The target was a DUF4326 domain-containing protein from Acetobacter.

Target sequence: MIEYRIEHNPIQVKDLPCRIQRRRVSGWKMPPNTISCCRPGRLGNPFVCESDPQVAVDAFRKLVTQNVGHFEISPGRLQFAKKTHPDTLSPDYGSWLREQAIPKIRTFNLACFCPLERPCHVDVLLELGKKSLIQDGLLIP

Starting minibinder sequence: QSAYDKMLASMSADEVLDRVQDMYFDELLGASKEEKIALLKEFRKKNPGIKKKAFDEAREWILAQ

In silico complex, binder last:
């Protein structure tokens, strides 16, 4: 859905948003057209699995793509991050993300501190953004 | 409060950026440069304890979005 002051022009596949690693080093600057998706923001991943980051990403995917699911939380496996946005734990979060947030962020690069070779919930957000562009007829091969 | 003021004074540019983005999530997306400047001025007014260097770095990133 186009909001009151956002115009969505079609974009080419080569211009699809990408994942950005935020760095804490002197001289590094955030690229233009980039949004942060770190905790405790609303786009942050509420899940952590230190032994296997993919487990936390899979849990995030389930959270945001399905109606509220049950998650088995235990030490050494899946845990809630200490700082999370309270909305990420709401039963309406997945619907809000897909229907309200994704249409607004689908043309922005998305940043987190995760190294690019590591699985990150931003990959899920980028996938949803691409699907949203396709659904709205805004992606040109 | 004194604890609140100490928290603001201790914020890094990364933390300031994340706080601005969370506070103004809906307003920032699709905002013009002028609208972003207005939101940043309001943020600065509401959070005067944040160090200038940290705020200026976060401001630069927001304006580059």
């Amino acid at each position: 859905m186009i909001e009151y002051r956002i115009e969505h022009n079609p974009i080419q596949v080569k211009d699809l948003p990408c994942r950005i690693q935020r760095r804490r080093v002197s001289g590094w600057k955030m690229p233009p057209n980039t949004i942060s998706c770190c905790r405790p923001g609303r786009l942050g991943n509420p899940f952590v699995c230190e032994s296997d980051p993919q487990v936390a990403v899979d849990a995030f995917r389930k959270l945001v793509t399905q109606n509220v699911g049950h998650f088995e939380i235990s030490p050494g496996r899946l845990q809630f991050a200490k700082k999370t946005h309270p909305d990420t734990l709401s039963p309406d979060y997945g619907s809000w993300l897909r229907e309200q947030a994704i249409p607004k962020i689908r043309t922005f690069n998305l940043a987190c501190f995760c190294p690019l070779e590591r699985p990150c919930h931003v990959d899920v957000l980028l996938e949803l953004g691409k699907k949203s562009l396709i659904q709205d007829g805004l992606l040109i091969p | 409060q004194s604890a609140y003021d100490k928290m603001l004074a201790s914020m890094s540019a990364d933390e300031v950026l994340d706080r601005v983005q969370d506070m103004y999530f809906d307003e920032l997306l699709g905002a013009s440069k002028e609208e972003k400047i207005a939101l940043l001025k309001e943020f600065r007014k509401k959070n005067p304890g944040i160090k200038k260097k940290a705020f200026d770095e976060a401001r630069e990133w927001i304006l580059a979005q």

All structures and effects on binding described here were computed, and none has been tested by experiment.

## Design 1: D14Y and K36L

The starting binder served as the first template, the best design so far against which a variant was judged. Its Asp14 formed salt bridges with target Arg22 and Arg24, while its Lys36 made no lasting contact. Once D14Y and K36L were made, the predicted interaction was undermined. The variant could not be placed reliably, perhaps because an acid beside two arginines had been removed without compensation.

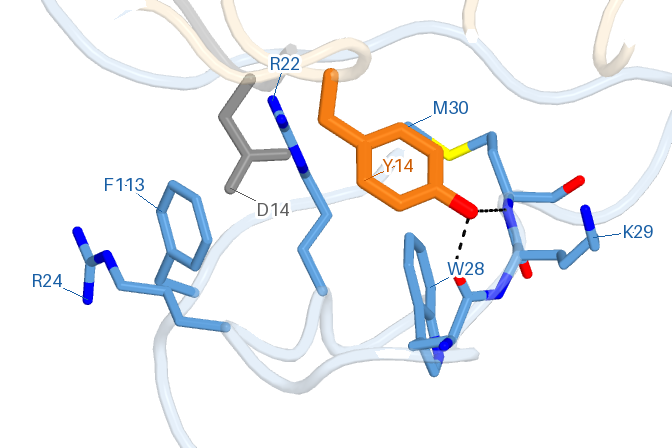
D14Y near target Arg22, Arg24 and Trp28, with the old side chain in gray, the new one in orange and target residues in blue. The close-ups each come from a single predicted structure, whose polar contacts are dashed; the discussion ignores those that don't recur across predictions.

## Design 2: Q21H and G30F

Binder Gln21 lay against target Ser36 and hydrogen-bonded to its backbone, and binder Gly30, in a loop, grazed target Arg5 and Ile6. The computed effect of Q21H with G30F was a reduction in binding. No dependable complex emerged. Histidine may have missed the backbone bond, or the loop may have needed the flexibility of glycine.

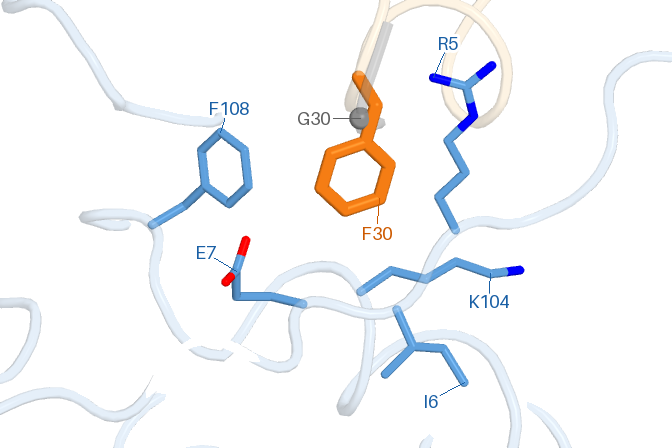
G30F near target Arg5, Ile6 and Phe108.

## Design 3: D22Y and W61L

In the template, Asp22 hydrogen-bonded to target His85, and Trp61 rested on target Met30. The D22Y/W61L variant was predicted to bind far less strongly. Its position on the target was uncertain; the loss of a small polar partner for His85 was a possible cause, but could not be separated from that of the tryptophan.

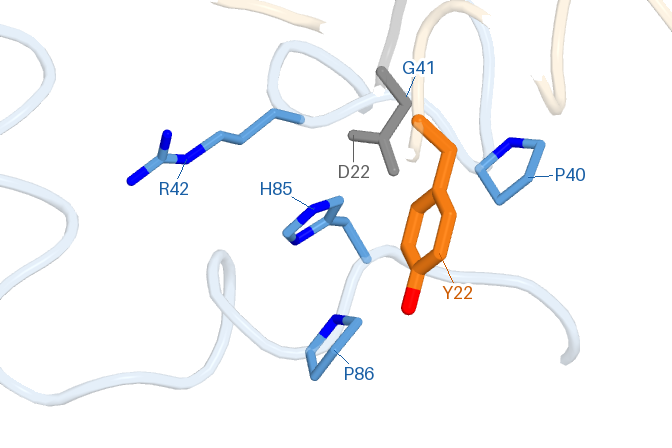
D22Y near target Gly41, Arg42 and His85.

## Design 4: L17D and F25Y

On the binder's second helix, Leu17 brushed target Arg22, and Phe25 nestled against target Arg42, Leu43 and Trp96. Together, L17D and F25Y were expected to weaken binding. No binding mode was well defined. Both substitutions added polarity, which may have made this helix face more costly to bury.

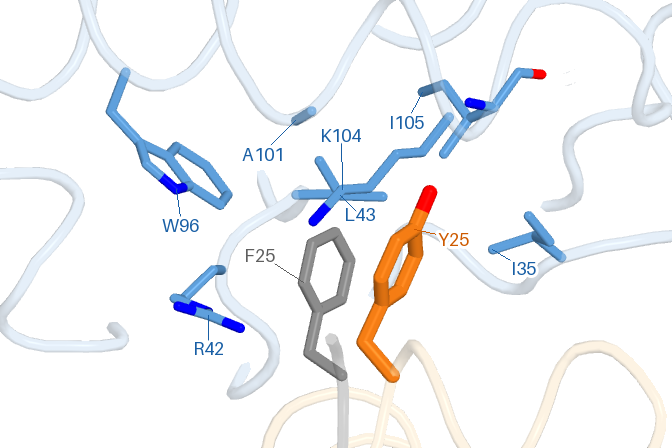
F25Y among target Arg42, Leu43 and Trp96.

## Design 5: D22M and E60D

These substitutions altered binder Asp22, the partner of target His85, and binder Glu60, which formed a salt bridge with target Lys29. In the D22M/E60D variant, modelled recognition of the target was poorer, and no trustworthy arrangement was found. Methionine lacks the carboxylate of aspartate, and the shorter acid at position 60 may have reached the lysine less easily.

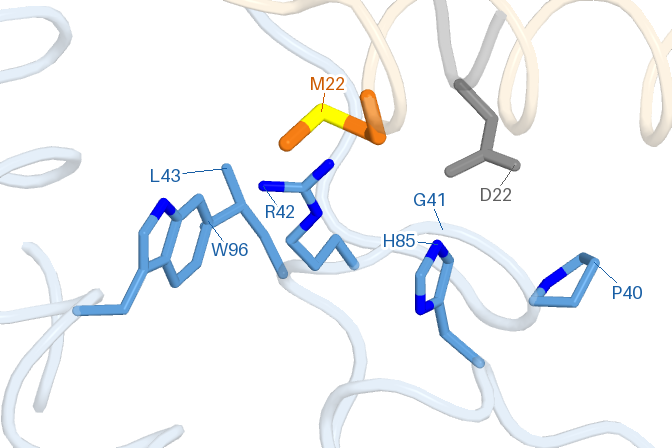
D22M near target Arg42, Leu43 and His85.

## Design 6: L17F and L29E

Binder Leu17 had only a marginal contact with target Arg22, whereas binder Leu29 leaned on target Lys104 and Ile105. With L17F and L29E in place, the computed interaction was weakened. The complex was poorly defined, so neither substitution could be singled out, although glutamate plausibly suited a nonpolar contact less well than leucine.

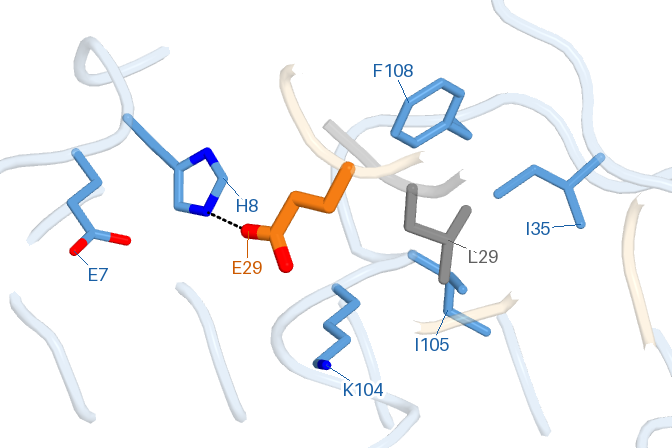
L29E near target Lys104, Ile105 and Phe108.

## Design 7: L17V and L29K

The same two binder leucines, one near target Arg22 and the other on target Lys104 and Ile105, became valine and lysine. Judged against the template, the predicted effect was a reduction in binding. New contacts could not be assigned, but a lysine at position 29 may have both lost hydrophobic packing and repelled target Lys104.

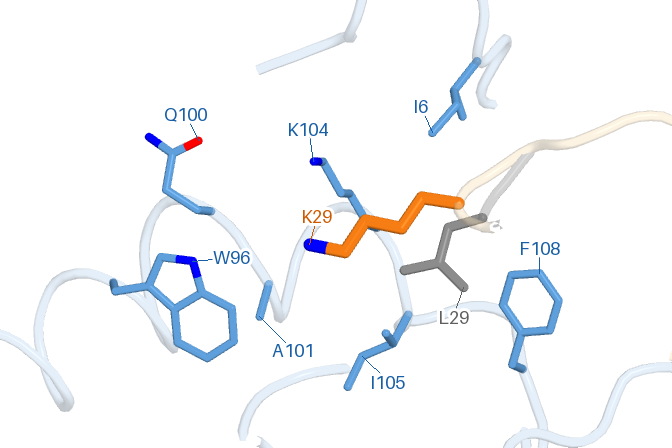
L29K near target Lys104, Ile105 and Phe108, with the variant laid onto the template's pose.

## Design 8: E35R and W61N

Binder Glu35 formed a salt bridge with target Arg5, and binder Trp61 covered target Met30. The E35R/W61N variant probably bound more strongly, according to the prediction, and became the template.

The new Arg35 had no steady partner, but Asn61 kept the contact with target Met30 and added a hydrogen bond to its backbone. Elsewhere, binder Asp22 engaged target Gly41 and Arg42, while binder Ala64 lost its backbone bond to target Asn33. A polar group able to pair with the target backbone may explain the gain, although W61N was not tested alone.

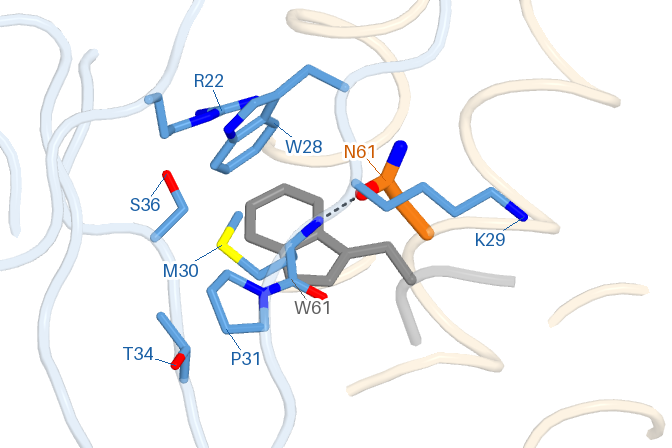
W61N beside target Lys29, Met30 and Pro31.

## Design 9: Q21F and D22L

Binder Gln21 now touched target Ile35 as well as Ser36, and binder Asp22 contacted target Gly41, Arg42 and His85. Q21F with D22L was expected to weaken binding severely. The binder found no convincing position, probably because two hydrophobic side chains could replace neither the hydrogen bonds nor the salt bridge to Arg42.

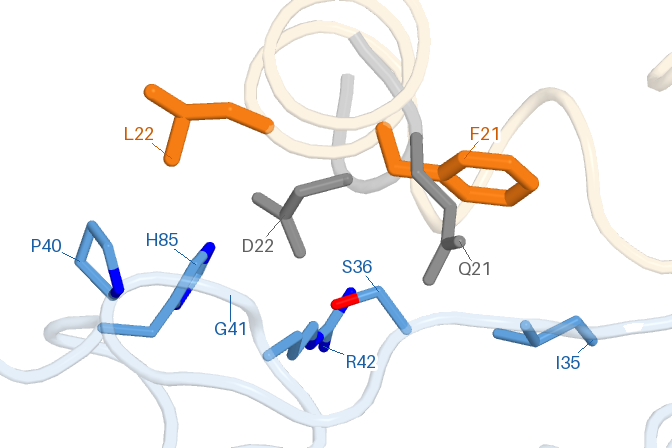
Q21F and D22L near target Ser36, Arg42 and His85.

## Design 10: S12D and D14H

In the template, Ser12 had no stable contact, while Asp14 paired with target Arg22 and touched target Phe113. In the S12D/D14H variant, predicted recognition was better, and both substitutions were carried forward.

Binder Asp12 formed a salt bridge with target Arg24. Binder His14 settled among target Arg22, Arg24, Trp28 and Phe113, hydrogen-bonding to Arg22 and the backbone of Arg23. In effect the acid had moved to the neighbouring loop, which apparently freed position 14 for a ring that could both pack and hydrogen-bond. Binder Ala64 also regained target Asn33, though Asp22 gave up its recently acquired contacts.

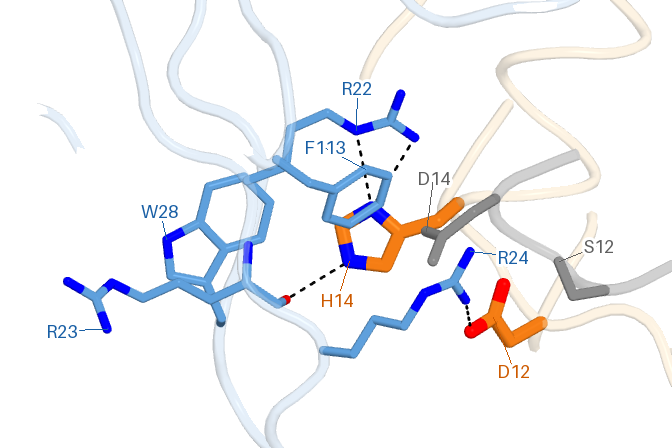
S12D and D14H with target Arg22, Arg24, Trp28 and Phe113.

## Design 11: E15D and L17F

Binder Glu15 scarcely reached target Arg24, and binder Leu17 only skimmed target Arg22 and Met30. Once E15D and L17F were made, the modelled interaction was greatly strengthened, and this design became the template.

Asp15 formed a salt bridge with target Arg24, and Phe17 packed against target Met30 and Ser36. Turning two marginal contacts into firm ones probably accounted for the gain. L17F had also appeared in design 6, which suggested that L29E was the liability there, although the templates differed.

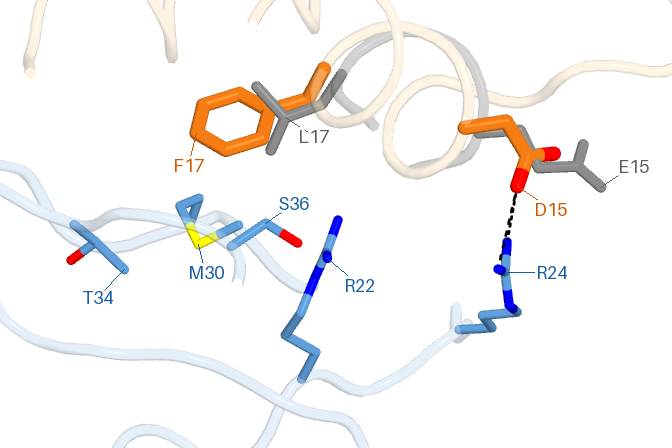
E15D and L17F with target Arg24, Met30 and Ser36.

## Design 12: N61I and A64I

Binder Asn61 lay on target Met30, while binder Ala64 touched target Pro32 and shared a backbone hydrogen bond with target Asn33. The computed effect of N61I with A64I was a reduction in binding.

Ile61 still met target Met30, but Ile64 hardly reached Pro32 and lost the backbone bond. The β-branched side chain may have displaced the end of the helix, and new contacts from binder Gln65 to target Pro31, Pro32 and Asn33 evidently did not compensate.

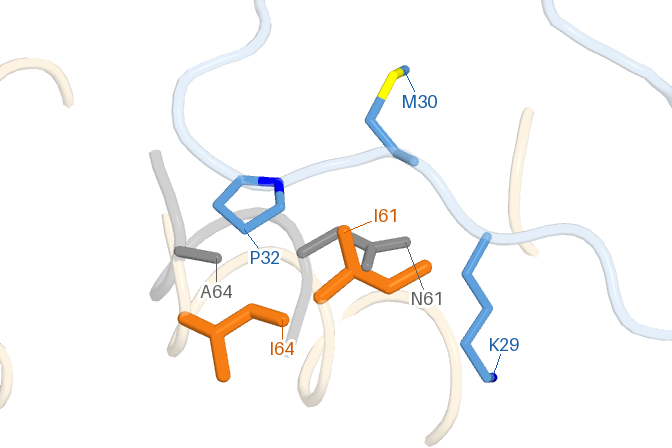
N61I and A64I beside target Met30 and Pro32.

## Design 13: Q21L and L29M

Binder Gln21 contacted target Ile35 and Ser36, including the serine backbone, and binder Leu29 now sat on target Ile35 and Phe108. The Q21L/L29M variant was predicted to bind much less strongly.

Both new side chains kept their packing partners, but leucine could not hydrogen-bond to target Ser36, and binder Ala64 lost its hold on target Pro32 and Asn33. Packing alone thus seemed insufficient at position 21, although methionine may have shared the cost.

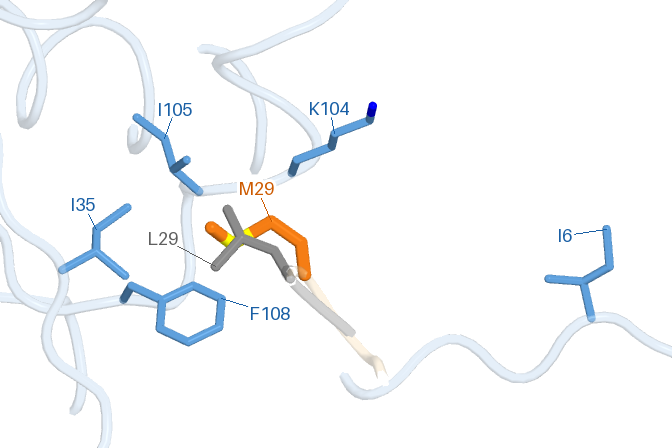
L29M near target Ile35, Lys104 and Phe108.

## Design 14: F17L and Q21G

Binder Phe17 and Gln21 both bore on target Ser36, and also touched target Met30 and Ile35, respectively. F17L with Q21G was expected to weaken binding sharply.

Leu17 retained only target Met30, Gly21 made no persistent contact, and binder Ala64 again came away from the target. The smaller residues probably left Ser36 poorly covered, and glycine may also have destabilized the helix.

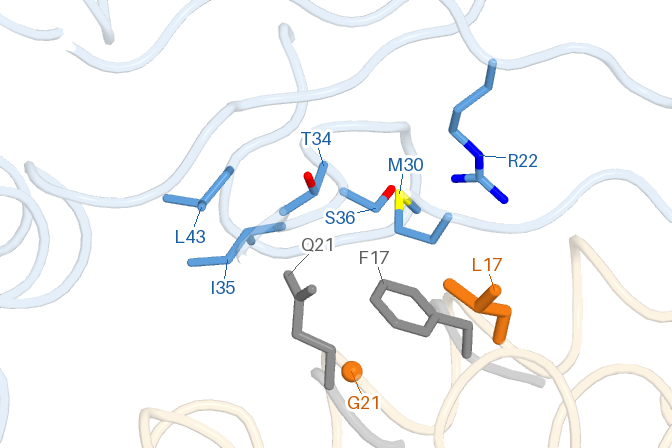
F17L and Q21G near target Met30, Ile35 and Ser36.

## Design 15: L29I and N61E

In the template, Leu29 rested on target Ile35 and Phe108, and Asn61 on target Met30. In the L29I/N61E variant, computed recognition was better, and the pair was carried forward.

Ile29 kept both partners and added target Lys104, while Glu61 restored a hydrogen bond to the backbone of target Met30. Target Ile35 gained a contact with binder Gln65 and lost one with Gln21. Either the broader packing or the backbone bond could have produced the improvement.

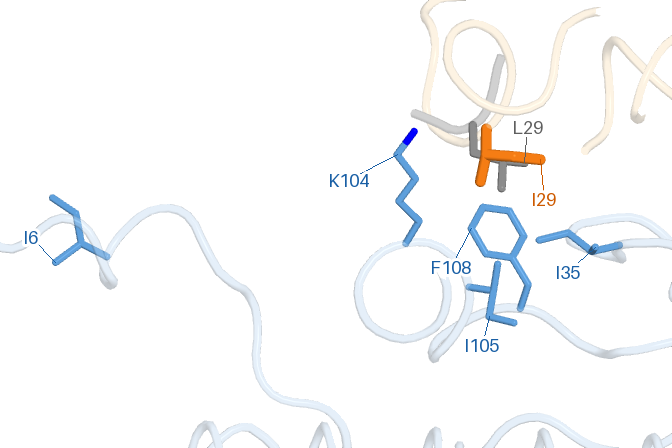
L29I among target Ile35, Lys104 and Phe108.

## Design 16: I29V and A64M

Binder Ile29 touched target Ile35, Lys104 and Phe108, and binder Ala64 held target Pro32 and Asn33. After I29V and A64M were made, the predicted interaction was essentially preserved, and the template was left unchanged.

Both new residues kept the contacts of the old. Valine apparently sufficed as a compact, branched group, and unbranched methionine, unlike the earlier isoleucine, was compatible with the backbone bond at position 64.

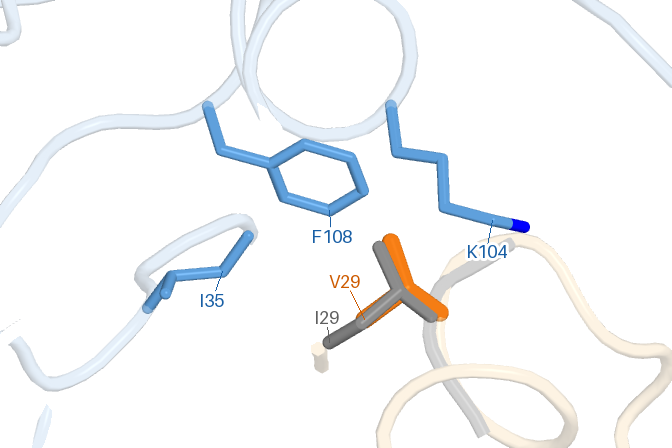
I29V with target Ile35, Lys104 and Phe108.

## Design 17: Q21R and F25E

Binder Gln21 was bonded to the backbone of target Ser36, and binder Phe25 lay against target Leu43, Trp96 and Ala101. Relative to the template, the modelled effect of Q21R with F25E was a large reduction in binding. No reliable complex was obtained. A carboxylate was probably ill suited to this hydrophobic patch, and arginine may have been too long to reproduce the glutamine's bond.

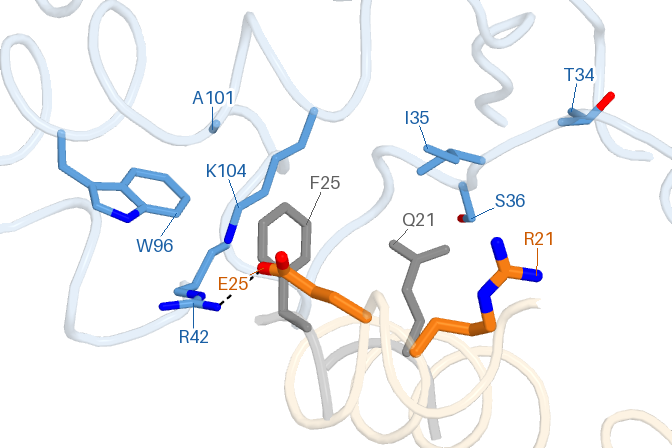
Q21R and F25E near target Ser36, Trp96 and Ala101.

## Design 18: I29Q and Q65N

Binder Ile29 and Gln65 both contacted target Ile35 and Phe108; the former also touched target Lys104, and the latter bonded to the backbone of target Thr34. By prediction, the I29Q/Q65N variant probably bound far less strongly.

Gln29 and Asn65 only grazed target Phe108 and Met30, respectively. The binder shifted, so that its Asp15 met target Pro40 and Lys83, while its Asp12 and His14 lost bonds to target Arg24 and Arg22. The two original residues may therefore have helped to hold the whole interface in register.

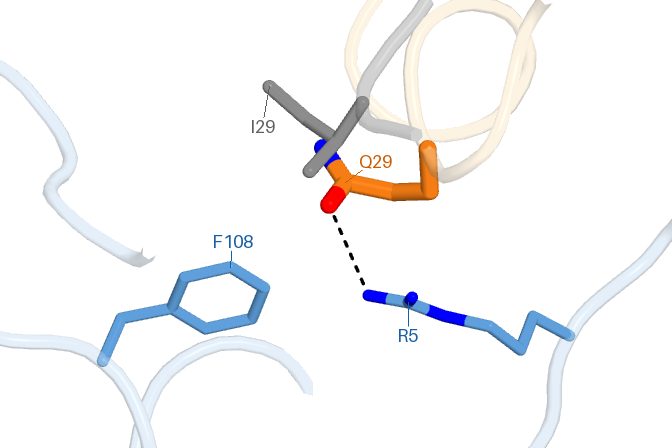
I29Q near target Arg5 and Phe108, with the old binder laid onto the new pose.

## Design 19: Q21Y and Q65F

Binder Gln21 and Gln65 hydrogen-bonded to the target backbone at Ser36 and Thr34, respectively. Q21Y with Q65F was expected to weaken binding greatly. The variant could not be positioned with confidence, possibly because bulky rings fitted poorly where the glutamines had approached the main chain.

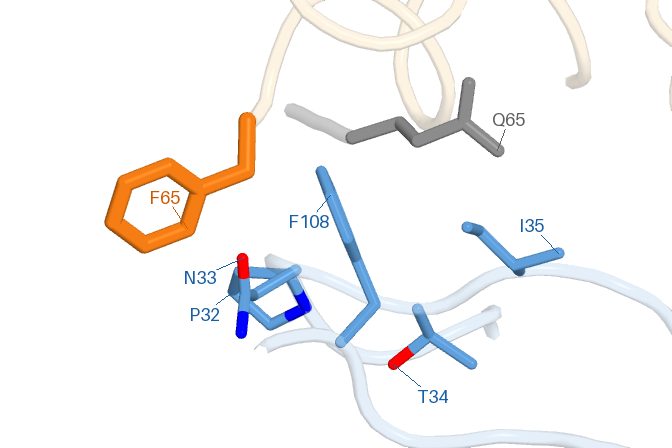
Q65F near target Thr34, Ile35 and Phe108, with the variant laid onto the template's pose.

## The resulting binder and the target's preferences

Design 15 was the best overall, combining S12D, D14H, E15D, L17F, L29I, E35R and W61E. Its interface was modelled with confidence, and it was predicted to bind far better than the starting binder.

Final sequence: QSAYDKMLASMDAHDVFDRVQDMYFDELIGASKERKIALLKEFRKKNPGIKKKAFDEAREEILAQ

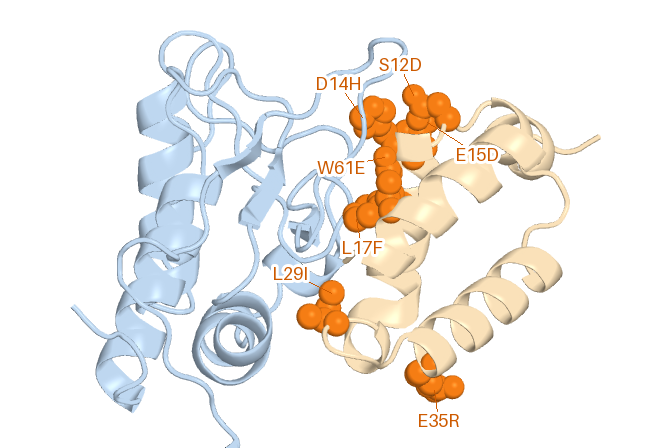
The final complex, with the target in pale blue, the binder in pale orange and side chains that differ from the start as orange spheres.

Because substitutions were made in pairs, the preferences at single positions remained inferences. The predictions favored an interface carried by the binder's second helix and its flanking loops. At one end, aspartates at positions 12, 15 and 18 met target Arg22 and Arg24, with histidine at 14 packed among these arginines and their aromatic neighbours. In the middle, phenylalanine at 17 and glutamine at 21 covered target Ser36, and aspartates at 22 and 26 engaged target Arg42, the latter also reaching Lys104. The hydrophobic contacts called for phenylalanine at 25, against target Leu43 and Trp96, and a compact aliphatic residue such as isoleucine or valine at 29, against target Ile35 and Phe108.

Near the binder's C-terminus, the predictions favored glutamate at 60 for target Lys29, a polar residue at 61 able to bond to the backbone of target Met30, alanine or methionine at 64, and glutamine at 65. They disfavored designs that replaced binder Gln21 or Asp22, put polar or charged groups at 25 or 29, or broke the hydrogen bonds to the target backbone at Asn33, Thr34 and Ser36.